# Fitting a nanobody to the helical face of an HPt domain

A helical surface that mixes oily and charged side chains sets a binder two tasks at once. It has to cover the leucines, isoleucines and aromatic rings while leaving the nearby acids and lysines with either water or a polar partner. This series explored that problem with a nanobody against a bacterial HPt domain-containing protein. Every structure here, and every gain, loss or tie, was computed rather than measured.

Target sequence: MIMNLKDCYTKFGGDFDEVLGRLRREQTVQKFVYKFLDDKSFLLFEASMEDKNYEEALRAVHTLKGVCQNLSFTRLFKSSSLVTKALKENDWNKAVDMMPQLSKDYYETINAIEELNNSKEE

Starting nanobody: QVQLVESGGGMVQPGGSLRLSCAASGFIEKFFELSWVRRAPGKGPEWVSTIRLRGGTTNYADSVKGRFTISRDNAKNTLYLQMNSLKPEDTALYYCAAYLYGEPGYHWGQGTQVTVSS

This is the structural model for those sequences.
């Protein structure tokens, strides 16, 4: 099954028309979407939360939120924004309660991008 | 259930070398992403290096580029980190982390200590 970039955005709940309007060219959008596979902010966020290092956790999830905003990853932007707000308010329990949804949205995004990438390699 | 066990840490003088291993209890080729993360005293977690299943692509933090090499051996279910030209700043507890398709969260090992001092 071959996926295109628009179908990829539908799968992870992004706004393809918005990002295409901002970046102008589909090839440019695709380049940055694949570059997201190299983003380390979610890994660092999880590691920081495990350590209860909420200062570093906030820095990491705020970076993730910014990337999602720039790429119009709307679903992941919303969940990362909620965790960002909870950490800014020092509401650690609320941040922890929101981590499952953030993780789900992140992995759905990564899995969709990898499915698109895999269809081009075979 | 996937378990990850790091080994190969120890004490070494500046300029020395160590090779860290991360043994997986399952099939390592099923992981989408394999990473090394280190935690120094008084500092937050620092990403060190990543290798991805597809294409064997490797990435390194700027602080370790040219000195560290990440690799994997699927037959032995083992991830490696070759560390050369070690510096006191590399002193940390080193963890491997793995992402498996379809499972939320990263799987973490317990860490192996690397100490670089005169």
């Amino acid at each position: 099954m071959i996926m295109n970039l628009k179908d990829c955005y539908t799968k992870f709940g992004g706004d393809f028309d918005e990002v295409l309007g901002r970046l102008r060219r589909e090839q440019t959008v695709q380049k940055f979407v694949y570059k997201f596979l190299d983003d380390k902010s979610f890994l660092l966020f999880e590691a920081s939360m495990e350590d209860k290092n909420y200062e570093e956790a906030l820095r990491a999830v705020h970076t993730l939120k910014g990337v999602c905003q720039n790429l119009s990853f709307t679903r992941l932007f919303k969940s990362s924004s909620l965790v960002t707000k909870a950490l800014k308010e020092n509401d650690w329990n609320k941040a922890v309660d929101m981590m499952p949804q953030l993780s789900k949205d992140y992995y759905e995004t990564i899995n969709a991008i990898e499915e698109l990438n895999n269809s081009k390699e075979e | 259930q996937v378990q990850l066990v790091e080994s190969g840490g120890g004490m070494v003088q500046p300029g020395g070398s160590l090779r860290l291993s991360c043994a997986a209890s399952g099939f390592i080729e099923k992981f989408f992403e394999l990473s090394w993360v280190r935690r120094a005293p008084g500092k937050g977690p620092e990403w060190v290096s990543t290798i991805r299943l597809r294409g064997g692509t490797t990435n390194y933090a700027d602080s370790v580029k040219g000195r560290f090499t990440i690799s994997r051996d699927n037959a032995k279910n083992t991830l490696y980190l070759q560390m050369n030209s070690l510096k006191p700043e590399d002193t940390a507890l080193y963890y491997c982390a793995a992402y498996l398709y379809g499972e939320p969260g990263y799987h973490w090992g317990q860490g192996t200590q690397v100490t670089v001092s005169s």

In the starting model, the nanobody's framework covered target L43 and A47, its CDR2 loop met target D38, and CDR1 and CDR3 lay against the helix carrying target Y107 and I110. Each step mutated the parent, meaning the best design up to that point. All mutations were in the binder. Both chains had a Y106, so the target's is always labelled as such.

Step 1. Per the model, binding after R52Y/Y106F fell far below that of the parent. Binder R52 had formed a salt bridge with target D38, and binder Y106 had rested against target F42 and L43. The variant could not be placed reliably, so neither mutation could be singled out, and both were dropped.

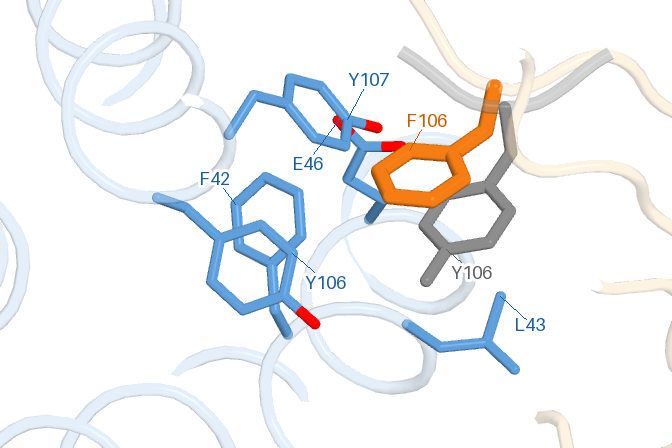
Y106F, overlaid on the parent's pose near target F42, L43 and E46, with the old side chain gray, the new one orange and target residues blue. Only one of the repeated predictions is pictured each time, with dashes for its possible hydrogen bonds; the discussion ignores those that don't recur across predictions.

Step 2. The K30N/L100I variant was predicted to be a better binder and became the parent. Binder position 30 had no lasting contact before or after, and I100 only grazed target Y107. Nearby, binder G102 gained a backbone hydrogen bond to target Y107, while binder Y99 and P104 met target Y106 and K104, respectively. CDR3 may have settled into a better position, though the two mutations were not tested apart.

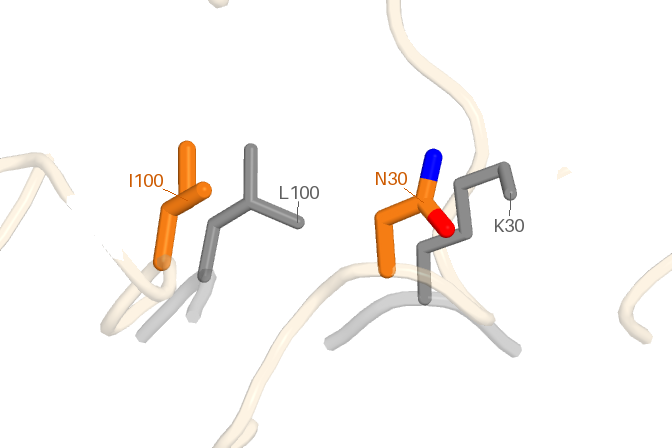
L100I and K30N, with no target residue near enough to draw.

Step 3. With Y101A/P104L, binding was expected to decrease sharply, and the parent stayed. Alanine gave up the tyrosine's contacts with target Y107 and N111, whereas leucine kept the proline's contacts with target S103 and K104. Lost side-chain surface, a more flexible loop, or both could have been responsible.

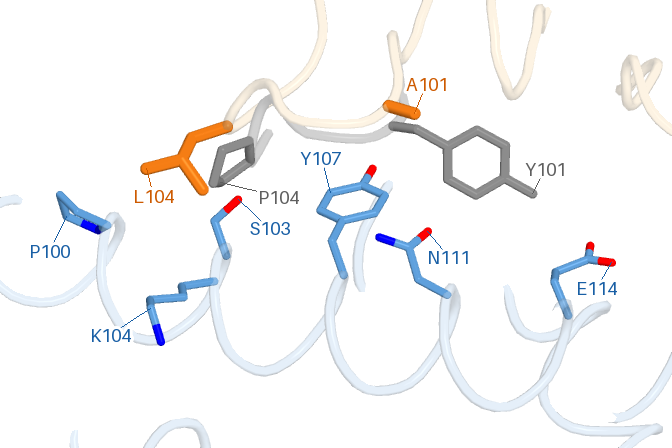
P104L and Y101A beside target S103, K104, Y107 and N111.

Step 4. Predicted binding after F32L/S35I remained comparable, and the pair was not adopted. Leucine kept the phenylalanine's contact with target E114 but lost target I110. Isoleucine lay against target K40 and L43, where serine had only brushed the latter. Gains and losses may have cancelled.

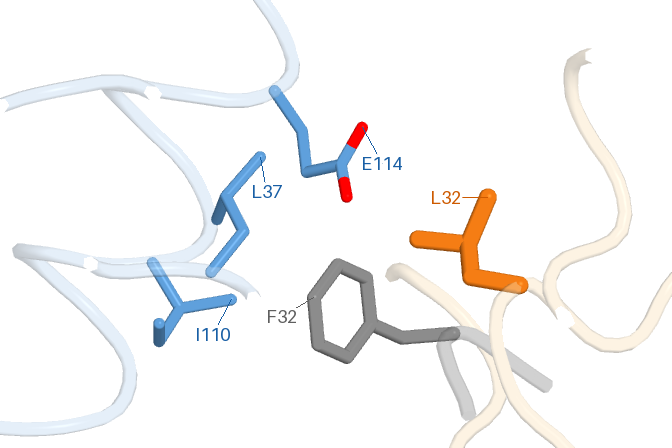
F32L beside target L37, I110 and E114.

Step 5. The binder with F32P was a weaker predicted hit than the parent and was set aside. Proline lost target I110 and scarcely reached E114, and the salt bridge from binder R52 to target D38 disappeared. A short, constrained residue probably could not cover the surface that the phenyl ring had.

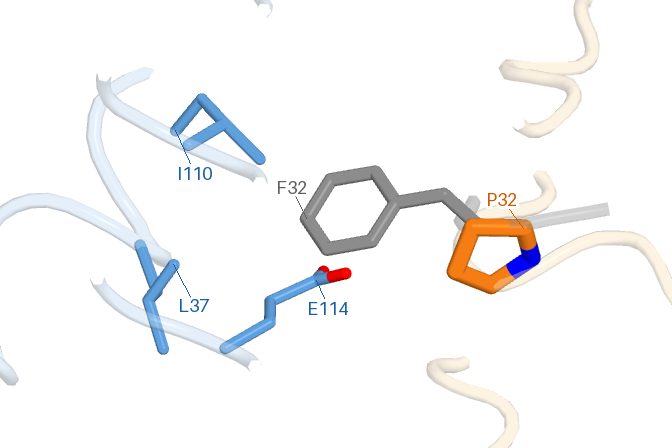
F32P beside target L37, I110 and E114.

Step 6. With Y106K, the modelled complex seemed much more loosely bound, so the parent stood. Lysine gained a salt bridge to target E46 and a hydrogen bond to target Y107, but lost the contact with target F42 and the backbone hydrogen bond to E46. The new polar links apparently could not replace the tyrosine's fit.

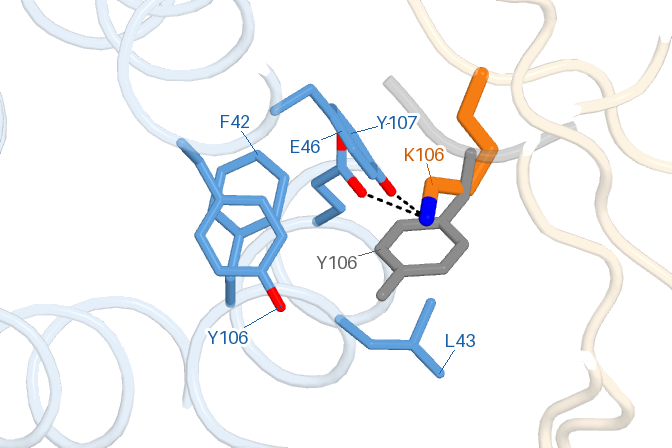
Y106K among target F42, L43, E46 and Y107.

Step 7. After Y99L, computed binding moved upward, and this variant became the parent. Tyrosine had leaned on target Y106 and Y107 and hydrogen-bonded to the latter's backbone, while leucine merely skimmed target Y106. The contacts did not explain the gain, although a somewhat smaller hydrophobic residue may have been easier to accommodate.

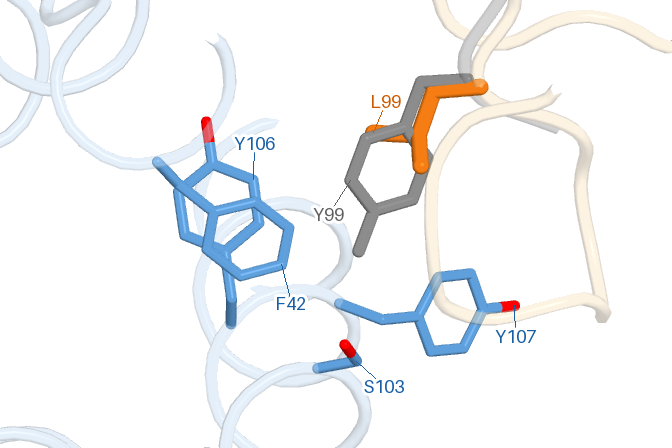
Y99L near target F42, S103, Y106 and Y107.

Step 8. The E33S variant was a better predicted binder than the parent and was carried forward. Neither residue contacted the target steadily, but binder L99 now reached target I110, while binder W47 and R52 each gave up an interaction. Removing a negative charge from a binder facing a largely acidic surface may have helped indirectly.

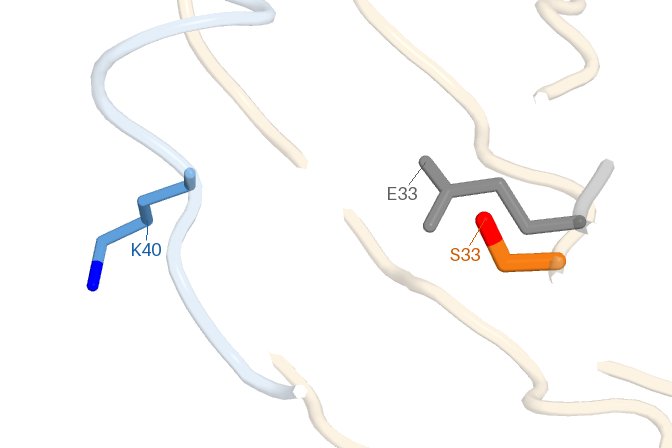
E33S with target K40.

Step 9. Once P104W was introduced, binding was expected to decrease, and the proline stayed. Tryptophan touched the same target residues, S103, K104 and Y107. However, binder F32 lost target Y107 and N111, and binder L99 lost target I110, suggesting that the swap disturbed packing farther along the helix.

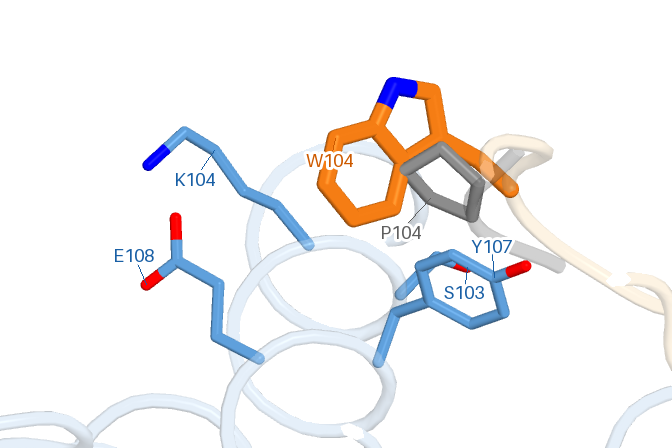
P104W beside target S103, K104, Y107 and E108.

Step 10. Modelled binding after E103A/Y106L deteriorated, and neither mutation was kept. Binder position 103 stayed at the fringe of target Y107. Leucine still lay against target F42, L43 and E46 but lacked the backbone hydrogen bond to E46, and binder P104 came away from target S103 and K104. Either mutation could have contributed.

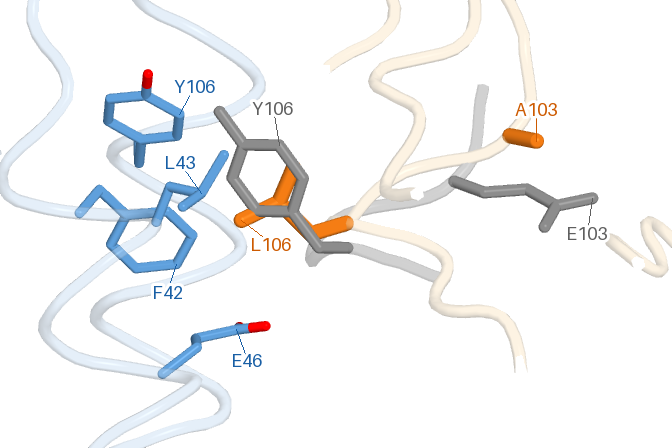
Y106L and E103A with target F42, L43, E46 and Y106.

Step 11. The binder with Y106V was computed to be a weaker hit, leaving the parent in place. Valine preserved the tyrosine's partners and its backbone hydrogen bond, but binder F32 lost target Y107 and N111, and binder L99 lost target I110. The larger residue may have helped seat the rest of the interface.

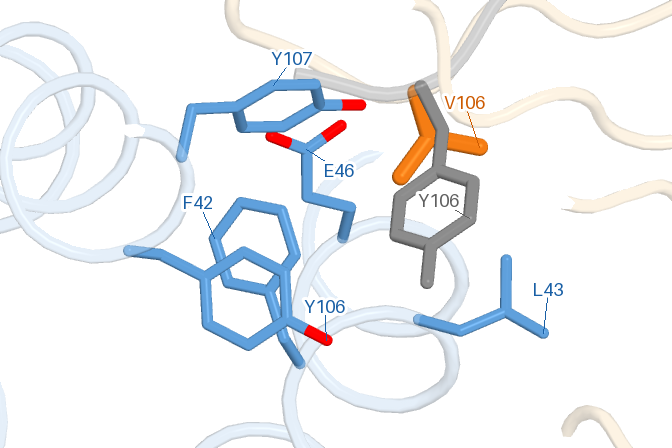
Y106V among target F42, L43, E46 and Y107.

Step 12. With I100V, the predicted complex seemed just as tightly bound, and the parent was retained. Both branched side chains only brushed target Y107, so the extra carbon of isoleucine probably mattered little.

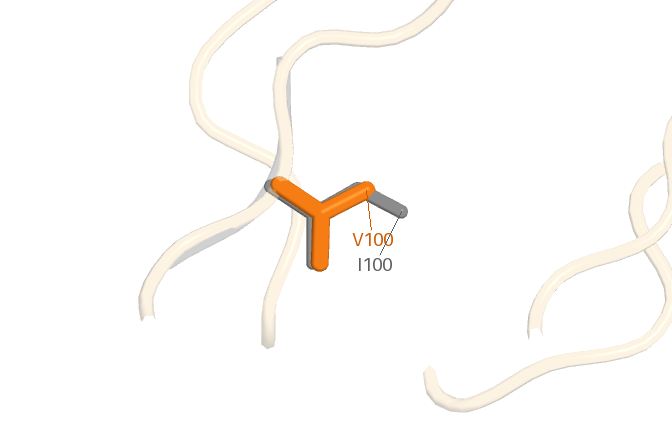
I100V, with no target residue near enough to draw.

Step 13. Per the model, S35M/R54H moved binding steeply downward, and the pair was discarded. Binder R54 had hydrogen-bonded to target N118 and formed a salt bridge with E121, while binder S35 had lightly touched target L43. No dependable pose emerged, so crowding by methionine and loss of the arginine's charge remained only possibilities.

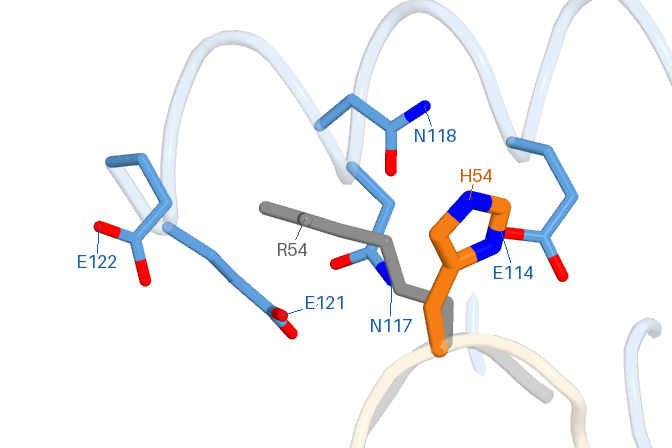
R54H, overlaid on the parent's pose near target E114, N118 and E121.

Step 14. The Y106M variant was predicted to be a far worse binder than the parent and was dropped. Methionine retained the contacts with target F42, L43 and E46, including the backbone hydrogen bond. Elsewhere, binder F32 traded target Y107 and N111 for L37. These shifts did not fully explain so large a loss, but a flexible chain seemed a poor substitute for tyrosine's flat, hydroxyl-bearing ring.

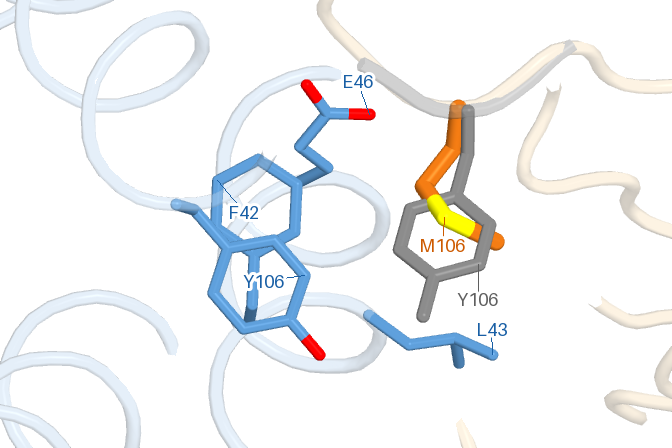
Y106M among target F42, L43, E46 and Y106.

Step 15. With G102A/P104K, binding was expected to decrease, so the parent stayed. The backbone hydrogen bond from binder G102 to target Y107 vanished, and lysine left target S103 and K104, hardly reaching Y107. Glycine and proline have unusual backbone preferences, so replacing both plausibly reshaped the loop.

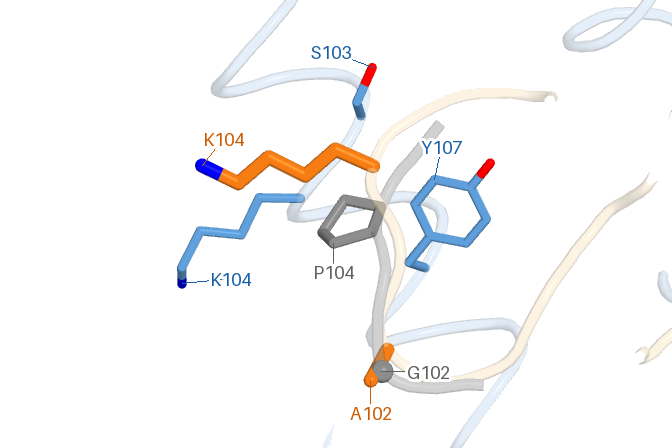
P104K and G102A beside target S103, K104 and Y107.

Step 16. Computed binding after S35M/L99A deteriorated greatly, and the variant was set aside. Alanine removed most of the side chain that had met target I110, but the new pose was too uncertain to interpret. Both variants containing S35M behaved this way, which cast suspicion on methionine without isolating it.

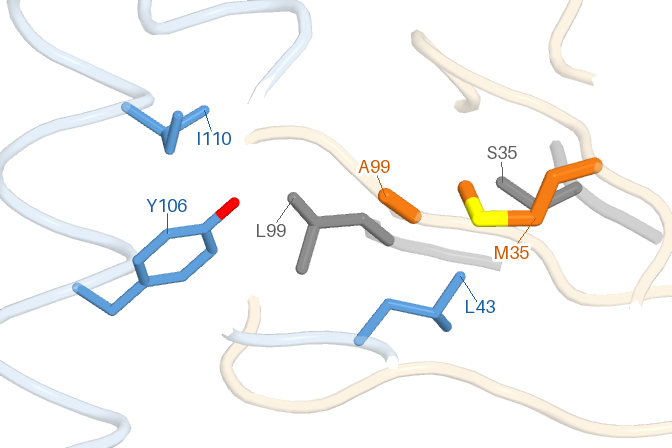
S35M and L99A with target L43, Y106 and I110.

Step 17. The binder with R54K/Y101R was a stronger predicted hit and became the parent. Lysine kept the salt bridge to target E121 and still touched N118, though without the earlier hydrogen bonds. Binder R101, like the tyrosine before it, only grazed target Y107 and N111. The contacts offered no clear cause, but added positive charge may have suited this acidic face.

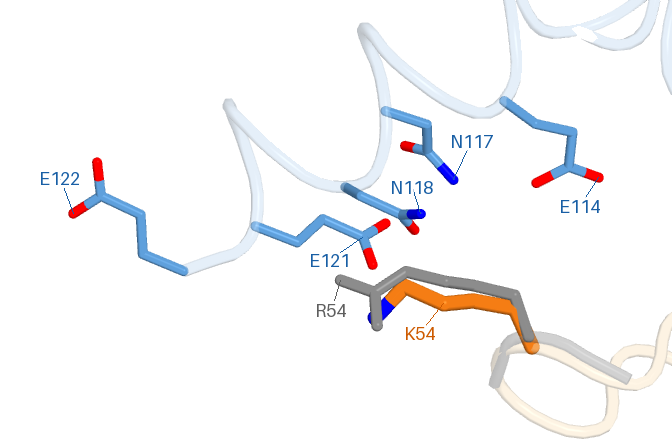
R54K near target E114, N118 and E121.

Step 18. With F32Y/P104T, the modelled complex seemed more loosely bound, and the parent stood. Tyrosine added a hydrogen bond to target N111 but lost Y107, while threonine exchanged the proline's packing for a backbone hydrogen bond to target S103. Binder R52 also switched its salt bridge from target D38 to E114. The new bonds apparently did not repay what the pair disrupted.

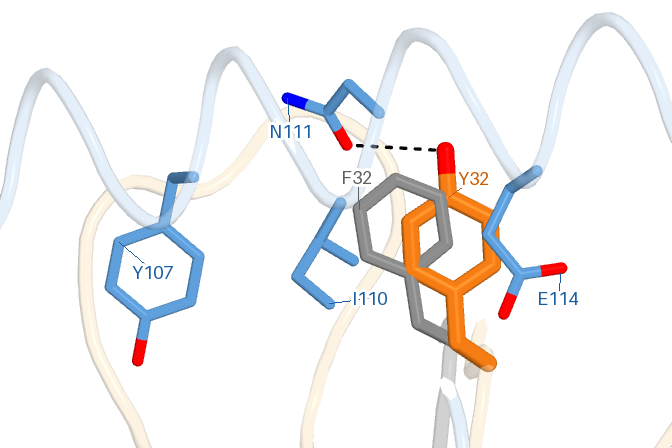
F32Y beside target Y107, I110, N111 and E114.

Step 19. After E29L/K54R, predicted binding moved neither up nor down, and the parent was kept. Binder position 29 made no steady contact either way. Arginine hydrogen-bonded to target N117 and N118 in place of the lysine's salt bridge to E121, possibly an even trade.

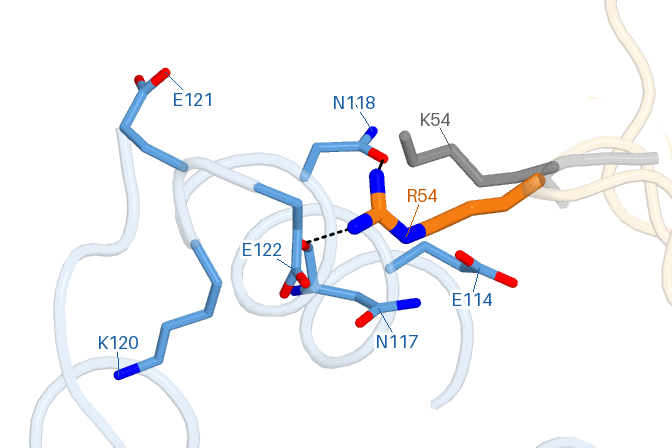
K54R near target N117, N118 and E121.

The best design came from step 17. It carried K30N/E33S/R54K/Y99L/L100I/Y101R, had a confidently modelled interface, and was predicted to bind far better than the start.

Final nanobody: QVQLVESGGGMVQPGGSLRLSCAASGFIENFFSLSWVRRAPGKGPEWVSTIRLKGGTTNYADSVKGRFTISRDNAKNTLYLQMNSLKPEDTALYYCAALIRGEPGYHWGQGTQVTVSS

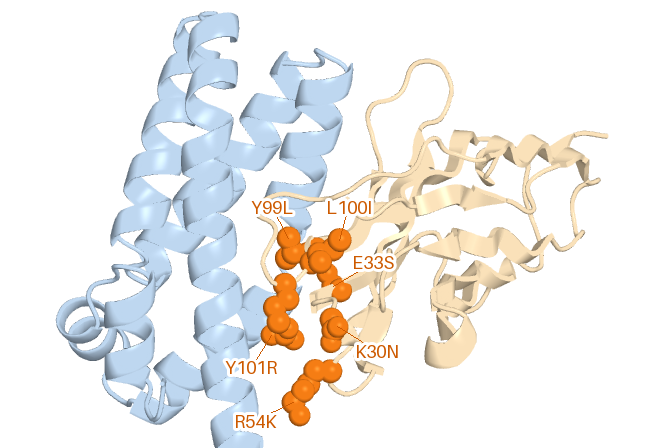
The final complex, with the target pale blue, the binder pale orange and side chains that differ from the start shown as orange spheres.

The predictions favored a hydrophobic centre, with binder Y106 on target F42, L43 and E46, and binder F32 across target Y107, I110, N111 and E114. In the binder's CDR3, they preferred leucine to tyrosine at 99, facing target I110, and favored keeping G102 and P104 against target Y107. Framework residues V37, P45, W47 and W108, never varied, covered the patch around target L43 and A47.

Around that centre, the favored design paired binder R39, R52 and K54 with target D51, D38 and E121, respectively, and had serine rather than glutamate at binder position 33. The predictions argued against replacing binder Y106 or P104, against proline at 32 and, less certainly, against methionine at 35. They also gave little reason to sacrifice a well-fitted ring for an extra hydrogen bond or salt bridge.